User: The target is a PqqD family protein from a Gammaproteobacteria bacterium, and the binder is a nanobody, numbered sequentially along its chain.

Target: MADYDLAMTVTRHIALSPKAICQEVHGEMVILDMESEQYFSLNEVGSKLWRLLESDSNLSLAIIGLLDQYEVEGNQLRRDVELLVAELISAGLVSESHVAN

Starting nanobody: QVQLQESGGGLVQAGGSLRLSCAASGGTGSPDVMGWFRQAPGKEREFVAASSRPFGLKYYADSVRGRFTISRDNAKNTVYLEMNSLKPEDTAVYYCAAGEKYTVLIEFYGSADFWGQGTQVTVSS

Structure prediction before any mutation:
């Protein structure tokens, strides 16, 4: 009976690659992946998301942090964040893990 | 279907600058990823740069890093390529490209779905 509650309460964590070198330039974040030597950048909002995840890898808390700063529809923000996370995973810049609550 | 129209190509001396533009139209929404490829005579088409909305994730080929800047105006569905410190080896036809909805940036590098007709950039020594 209680087992189904554990499957329903998973916390998603987005860990930043330790091989990503980051620097903020004029409000945008520049990212160099030392492994692939590929160069990426994120705009101001993407930079804020990166910093939130750097501070606390809990994805839900990062999304809440963005919702507190921006007047945007929550489902749209979540969809946009899912796209970005998929892009960052594909680039090898982050990895996702799950923690049972 | 998305239609892409490039502009801004031309002849410039080495060390000079150009700005390319590409406007997207005719789709059911903004493409998530837009970017640029180029093809020099006798060579395969190569990736130059791409940008994803709305977080402005950008990705550049090593050969243009630090010299080219991609930017995007989502309200106009337009992507720009600012090319600085141009070299003769940058001479190519530059193609605007876009992915289908939900295309991730890294997959765009290998599988863009829509293409413009190209604009010539010629850098003289």
């Amino acid at each position: 009976m209680a087992d189904y509650d554990l499957a329903m309460t998973v916390t998603r964590h987005i860990a930043l690659s330790p091989k990503a070198i980051c620097q903020e330039v004029h409000g945008e974040m520049v990212i160099l992946d030392m492994e692939s030597e590929q160069y990426f950048s994120l705009n101001e909002v993407g930079s804020k998301l990166w910093r939130l995840l750097e501070s606390d890898s809990n994805l839900s808390l990062a999304i809440i942090g963005l919702l507190d700063q921006y007047e945007v529809e929550g489902n749209q923000l979540r969809r946009d964040v899912e796209l970005l996370v998929a892009e960052l995973i594909s680039a090898g810049l982050v990895s996702e893990s799950h923690v049972a609550n | 279907q998305v239609q892409l129209q490039e502009s801004g190509g031309g002849l410039v001396q080495a060390g000079g600058s150009l700005r390319l533009s590409c406007a997207a139209s005719g789709g059911t929404g903004s493409p998530d990823v837009m970017g640029w490829f180029r093809q020099a005579p006798g060579k395969e088409r190569e990736f130059v740069a791409a940008s994803s909305r709305p977080f402005g994730l950008k990705y550049y080929a090593d050969s243009v890093r630090g010299r080219f800047t991609i930017s995007r105006d989502n309200a106009k569905n337009t992507v720009y390529l600012e090319m600085n410190s141009l070299k003769p080896e940058d001479t190519a036809v530059y193609y605007c490209a876009a992915g289908e909805k939900y295309t991730v940036l890294i997959e765009f590098y290998g599988s863009a779905d829509f293409w413009g007709q190209g604009t010539q950039v010629t850098v003289s020594s």

The structures here are computed, and each verdict rests on a prediction about the interface, not on measured affinity.

What happens when the binder's Phe55, in CDR2, changes to Asp?

Model: The calculation strongly disfavors it. Phe55 nestles among the target's Val45, Gly46, Asp80, Val81 and Leu84, and its backbone hydrogen-bonds to target Asn43. With Asp, no reliable complex emerges, probably because a charge is costly to bury in this largely nonpolar pocket.

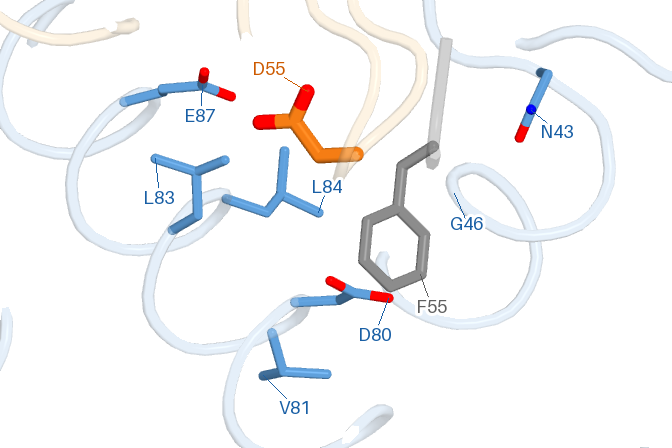
Phe55 to Asp, overlaid on the parent's pose near target Asn43, Asp80 and Leu84, with the old side chain gray, the new one orange and target residues blue. Throughout, dashed lines are the polar contacts of just the one model drawn; some don't hold up in repeat predictions, and the text doesn't count them.

User: What about Leu105 to Gly, in CDR3?

Model: It is predicted to be harmless, though no improvement. Leu105 rests against target Glu87, whereas Gly only grazes target Gln38. With hydrogen bonds both gained and lost elsewhere, the leucine side chain seems dispensable here. The parent stays.

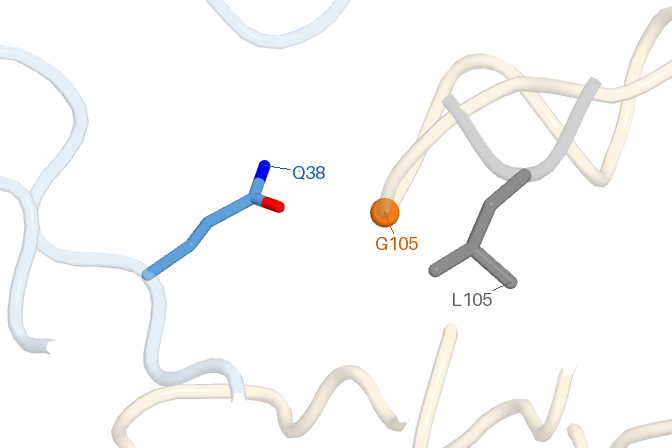
Leu105 to Gly beside target Gln38, with the parent overlaid on the variant's pose.

User: And Phe55 to Trp?

Model: This variant underperforms in silico and is set aside. No dependable pose replaces the phenylalanine's contacts. Trp is also aromatic, but its double ring may be too large for the pocket.

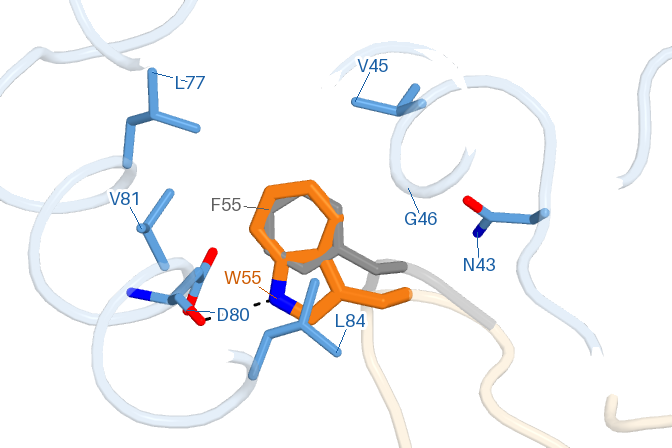
Phe55 to Trp among target Val45, Leu77, Val81 and Leu84.

User: How does Lys58 to Ser, in CDR2, fare?

Model: The calculation favors it, and it becomes the parent. Position 58 gives up a salt bridge to target Glu28 but keeps its backbone hydrogen bond with target Ser41. The binder's framework Tyr60 gains hydrogen bonds to target Tyr39 and Ser41, and the binder's Leu105 backbone gains one to target Glu87. A smaller side chain may let the nanobody settle better along the target's strand.

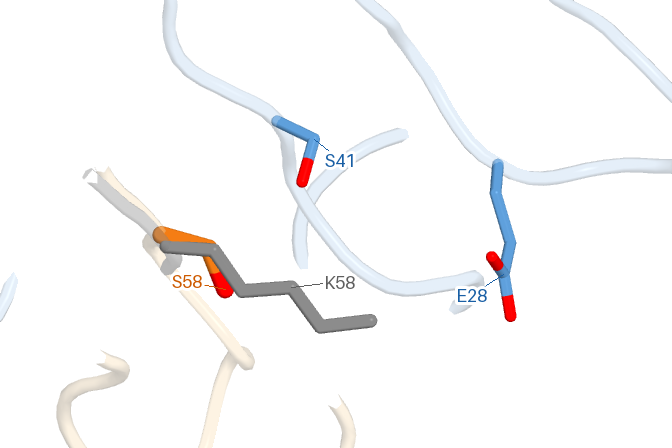
Lys58 to Ser with target Glu28 and Ser41.

User: Suppose Phe55 goes to Leu and Ser58 to Pro together?

Model: The pair is predicted to be very harmful, yields no credible pose and is dropped. Leu may underfill the phenylalanine's pocket, and Pro lacks the backbone NH often needed for strand pairing, here with target Ser41. Their effects cannot be separated.

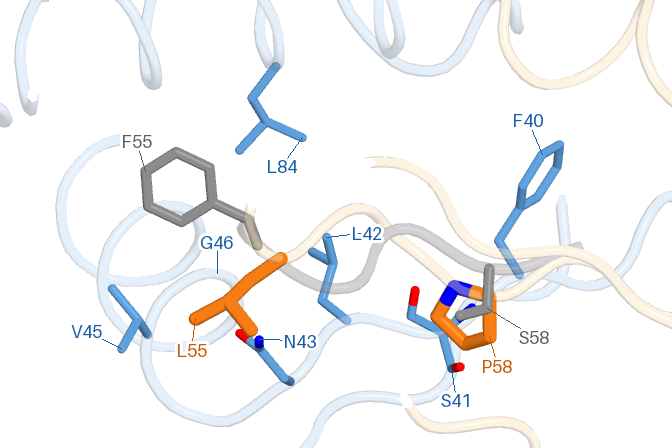
Phe55 to Leu and Ser58 to Pro, overlaid on the parent's pose near target Ser41, Asn43 and Leu84.

User: What does Val104 to Tyr do in CDR3?

Model: It outperforms the parent in silico and is carried forward. Val touches only target Glu87, while Tyr spreads across Ala86, Glu87 and Ser90, so broader coverage of this helix probably helps. The binder's Arg53 also forms a salt bridge with target Asp80.

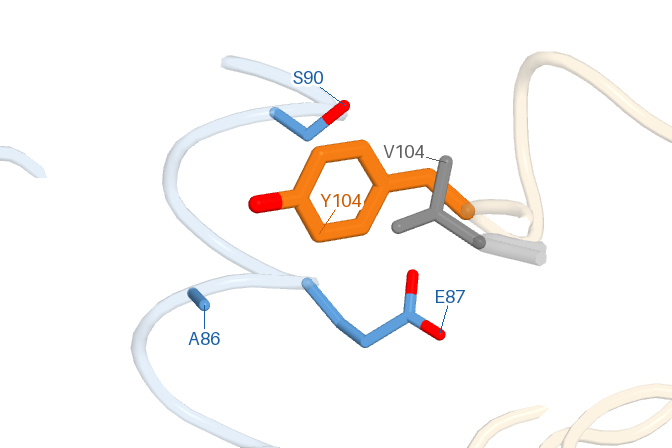
Val104 to Tyr against target Ala86, Glu87 and Ser90.

User: How about Ser52 to Lys in CDR2, with Ile106 to Leu in CDR3?

Model: Together they are predicted to be helpful, and both are kept. Ser52 hydrogen-bonds to target Glu87; Lys lies against that acidic residue and forms a salt bridge. Leu106 retains isoleucine's contact with target Phe40 and trades Ser90 for Ala91. The binder's Arg53 loses its salt bridge, and neither substitution can be credited alone.

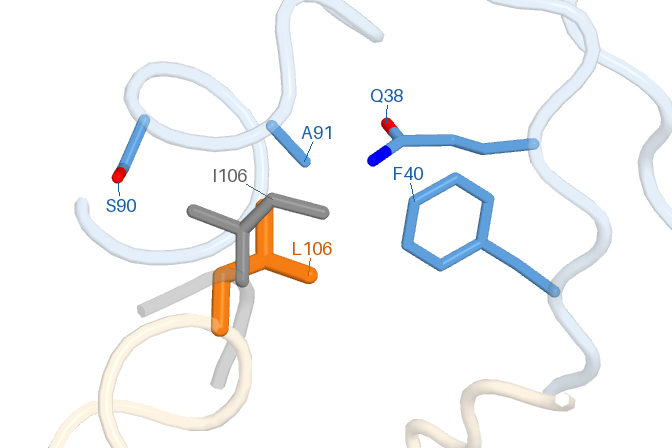
Ile106 to Leu near target Phe40, Ser90 and Ala91.

User: What about Gly56 to Thr, in CDR2?

Model: It is disfavored by the calculation, so Gly stays. Gly56 only brushes target Ser41, Leu42 and Asn43. Thr presses on Asn43, but the binder's Pro54 and Phe55 lose backbone hydrogen bonds to that residue, and its Tyr59 loses a hydrogen bond to target Gln38. The branched side chain may distort the loop.

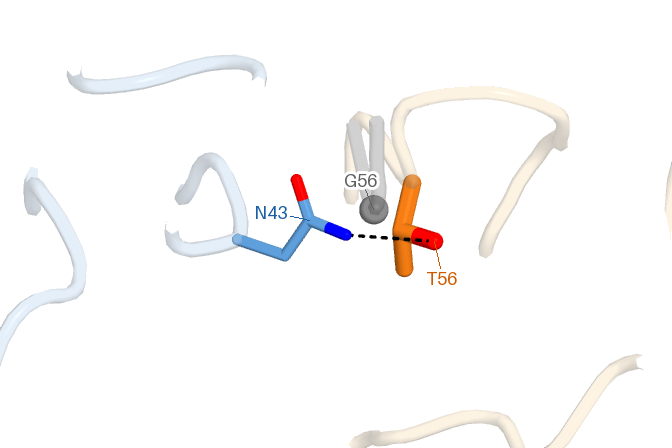
Gly56 to Thr beside target Asn43.

User: And Gly56 to Ser?

Model: The prediction is essentially unchanged, and the parent is retained. Ser also contacts target Asn43 and costs the binder's Pro54 and Tyr59 their hydrogen bonds, but the Phe55 backbone bond survives. That may be why Ser is tolerated better than Thr.

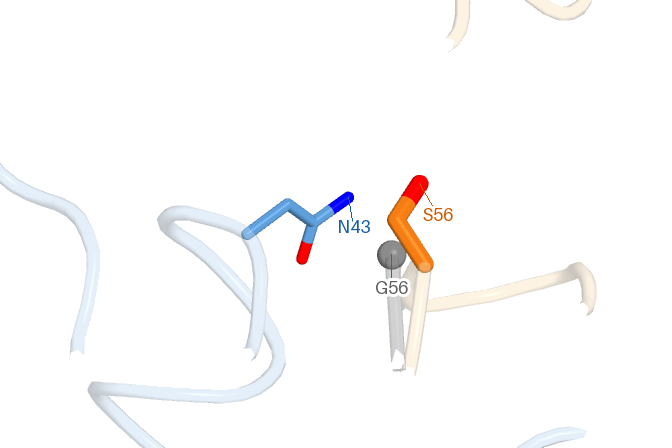
Gly56 to Ser beside target Asn43.

User: What comes of Pro54 to Ile, in CDR2?

Model: This substitution is favored and joins the parent. Pro54 touches target Asp80 and makes a backbone hydrogen bond to Asn43. Ile gives up that bond but covers target Asp80, Leu83 and Leu84, and the binder's Arg53 regains its salt bridge. Added hydrophobic contact with the helix plausibly outweighs the losses.

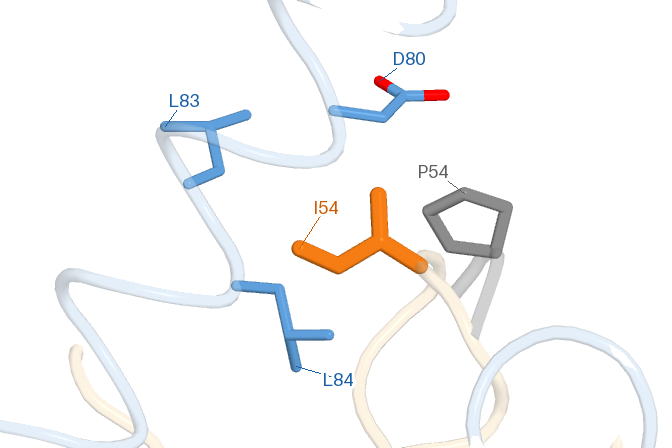
Pro54 to Ile against target Asp80, Leu83 and Leu84.

User: How does Leu105 to Tyr do?

Model: It underperforms badly in silico, so Leu remains. The leucine's backbone hydrogen-bonds to target Glu87, which Tyr scarcely reaches. The binder's Leu106 also leaves target Phe40, and its Tyr60 loses the bond to target Ser41, suggesting that the ring displaces its neighbors.

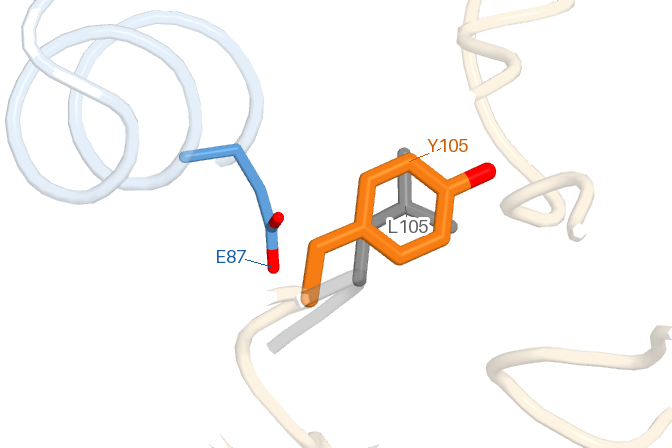
Leu105 to Tyr near target Glu87.

User: What if Lys52 returns to Ser and Ser58 to Lys?

Model: The calculation strongly disfavors the double reversal, and it is discarded. The parent's contacts with target Glu87 and Ser41 give way to an uncertain pose. The starting nanobody accommodates both residues, so their effect seems to depend on the other substitutions.

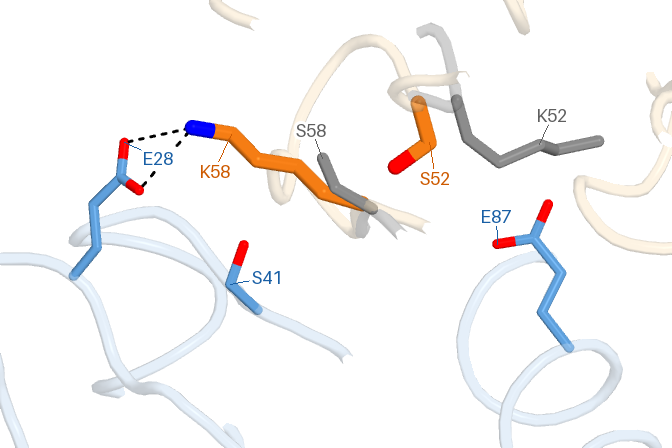
Lys52 to Ser and Ser58 to Lys with target Glu28, Ser41 and Glu87.

User: And Tyr104 to Ser?

Model: It is predicted to be very harmful, so Tyr stays. The ring's coverage of target Ala86, Glu87 and Ser90 shrinks to a faint touch on Glu87, while the binder's Arg53 salt bridge and Tyr60 bond to target Ser41 disappear. Like the comparison with Val, this suggests that the helix suits a broad side chain.

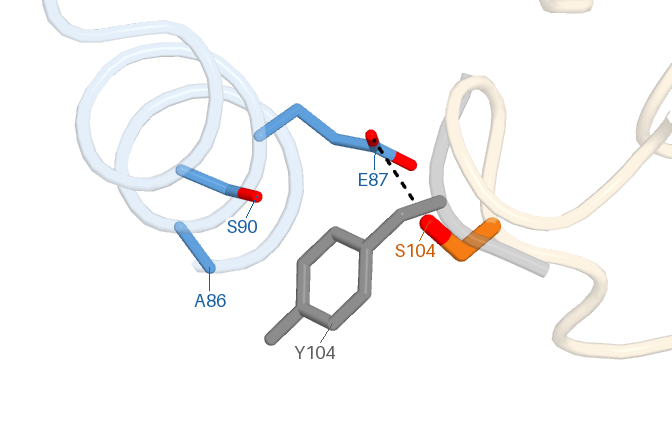
Tyr104 to Ser near target Ala86, Glu87 and Ser90.

User: What about Lys52 to Arg with Ser58 to Lys?

Model: This pair underperforms by a wide margin in silico and is not kept. Although Arg preserves the positive charge facing target Glu87, no trustworthy complex is predicted. Both double variants with Lys58 fare poorly, which casts suspicion on it, but position 52 also changes in each.

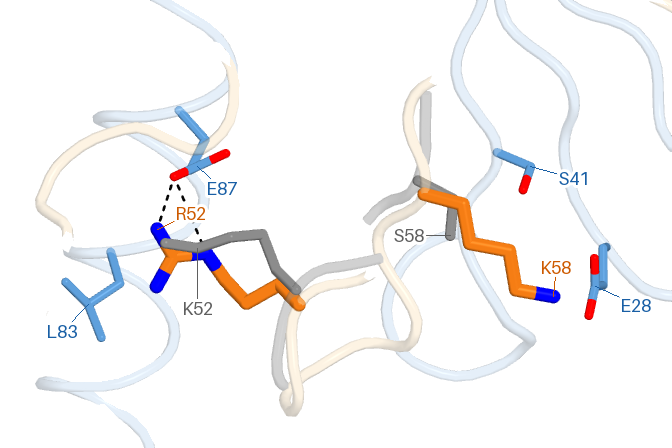
Lys52 to Arg and Ser58 to Lys with target Glu28, Ser41, Leu83 and Glu87.

User: How does Ser58 to Glu fare?

Model: The calculation heavily disfavors it, so Ser remains. Glu keeps the backbone bond with target Ser41 and adds another hydrogen bond to it, while the binder's Tyr60 loses its own. The contacts do not fully explain so large a drop, though long, charged side chains of either sign may fit poorly here.

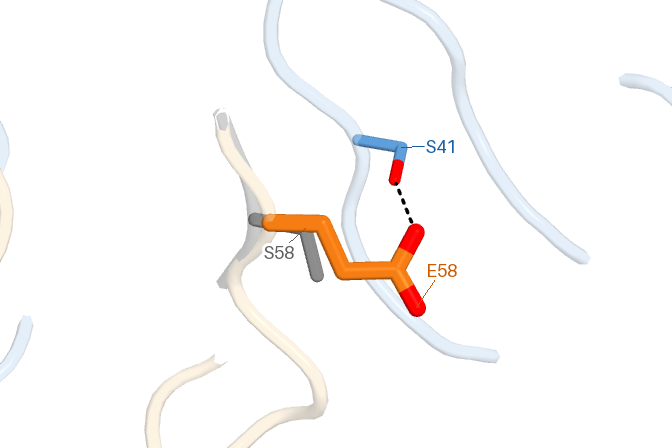
Ser58 to Glu beside target Ser41.

User: And Leu105 to His?

Model: The substitution is predicted to be very harmful and is rejected. His loses the backbone bond to target Glu87 and leans on target Phe40, which the binder's Leu106 no longer touches. The binder's Arg53 salt bridge also goes. Given the results with Gly and Tyr, a ring here seems more disruptive than no side chain.

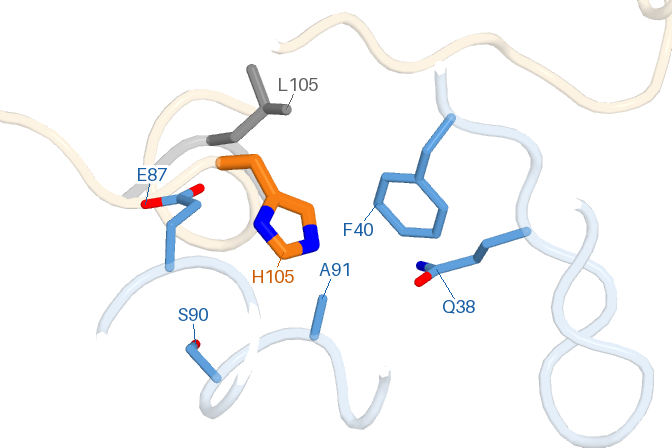
Leu105 to His near target Gln38, Phe40, Glu87 and Ala91.

User: Which design comes out best overall?

Model: The one combining Ser52 to Lys, Pro54 to Ile, Lys58 to Ser, Val104 to Tyr and Ile106 to Leu. It far outperforms the starting nanobody in silico, with a confidently predicted interface.

Final nanobody: QVQLQESGGGLVQAGGSLRLSCAASGGTGSPDVMGWFRQAPGKEREFVAASKRIFGLSYYADSVRGRFTISRDNAKNTVYLEMNSLKPEDTAVYYCAAGEKYTYLLEFYGSADFWGQGTQVTVSS

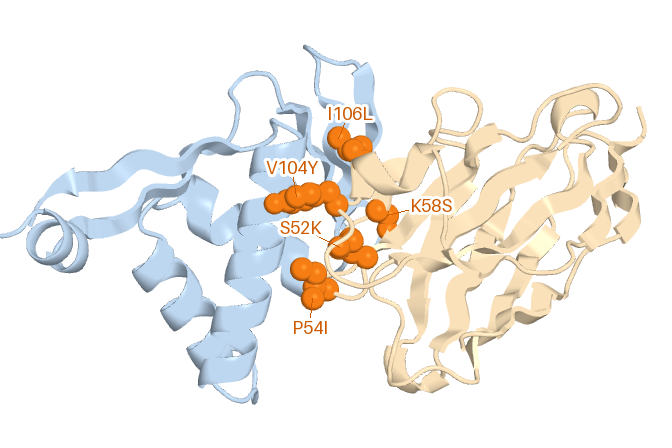
The whole final complex, with the target pale blue, the binder pale orange and side chains that differ from the start as orange spheres.

User: What does this target want from a binder?

Model: The predictions favor Phe at binder position 55, in the pocket formed by target Val45, Gly46, Leu77, Val81 and Leu84. Along the target's helix, they favor hydrophobic Ile54 against Leu83 and Leu84, and a broad Tyr104 over Ala86, Glu87 and Ser90. The binder's Lys52 and Arg53 complement the acidic target Glu87 and Asp80, while its Leu106 covers target Phe40 and Ala91, although Lys52 and Leu106 are favored only as a pair.

Along the target's strand, the predictions favor backbone pairing with Ser41 and Tyr39, supplied by a small Ser58 and by Tyr60, with Gly or Ser at binder position 56. They disfavor Asp or Trp at 55, Thr at 56, long charged residues at 58, Ser at 104, and Tyr or His at 105.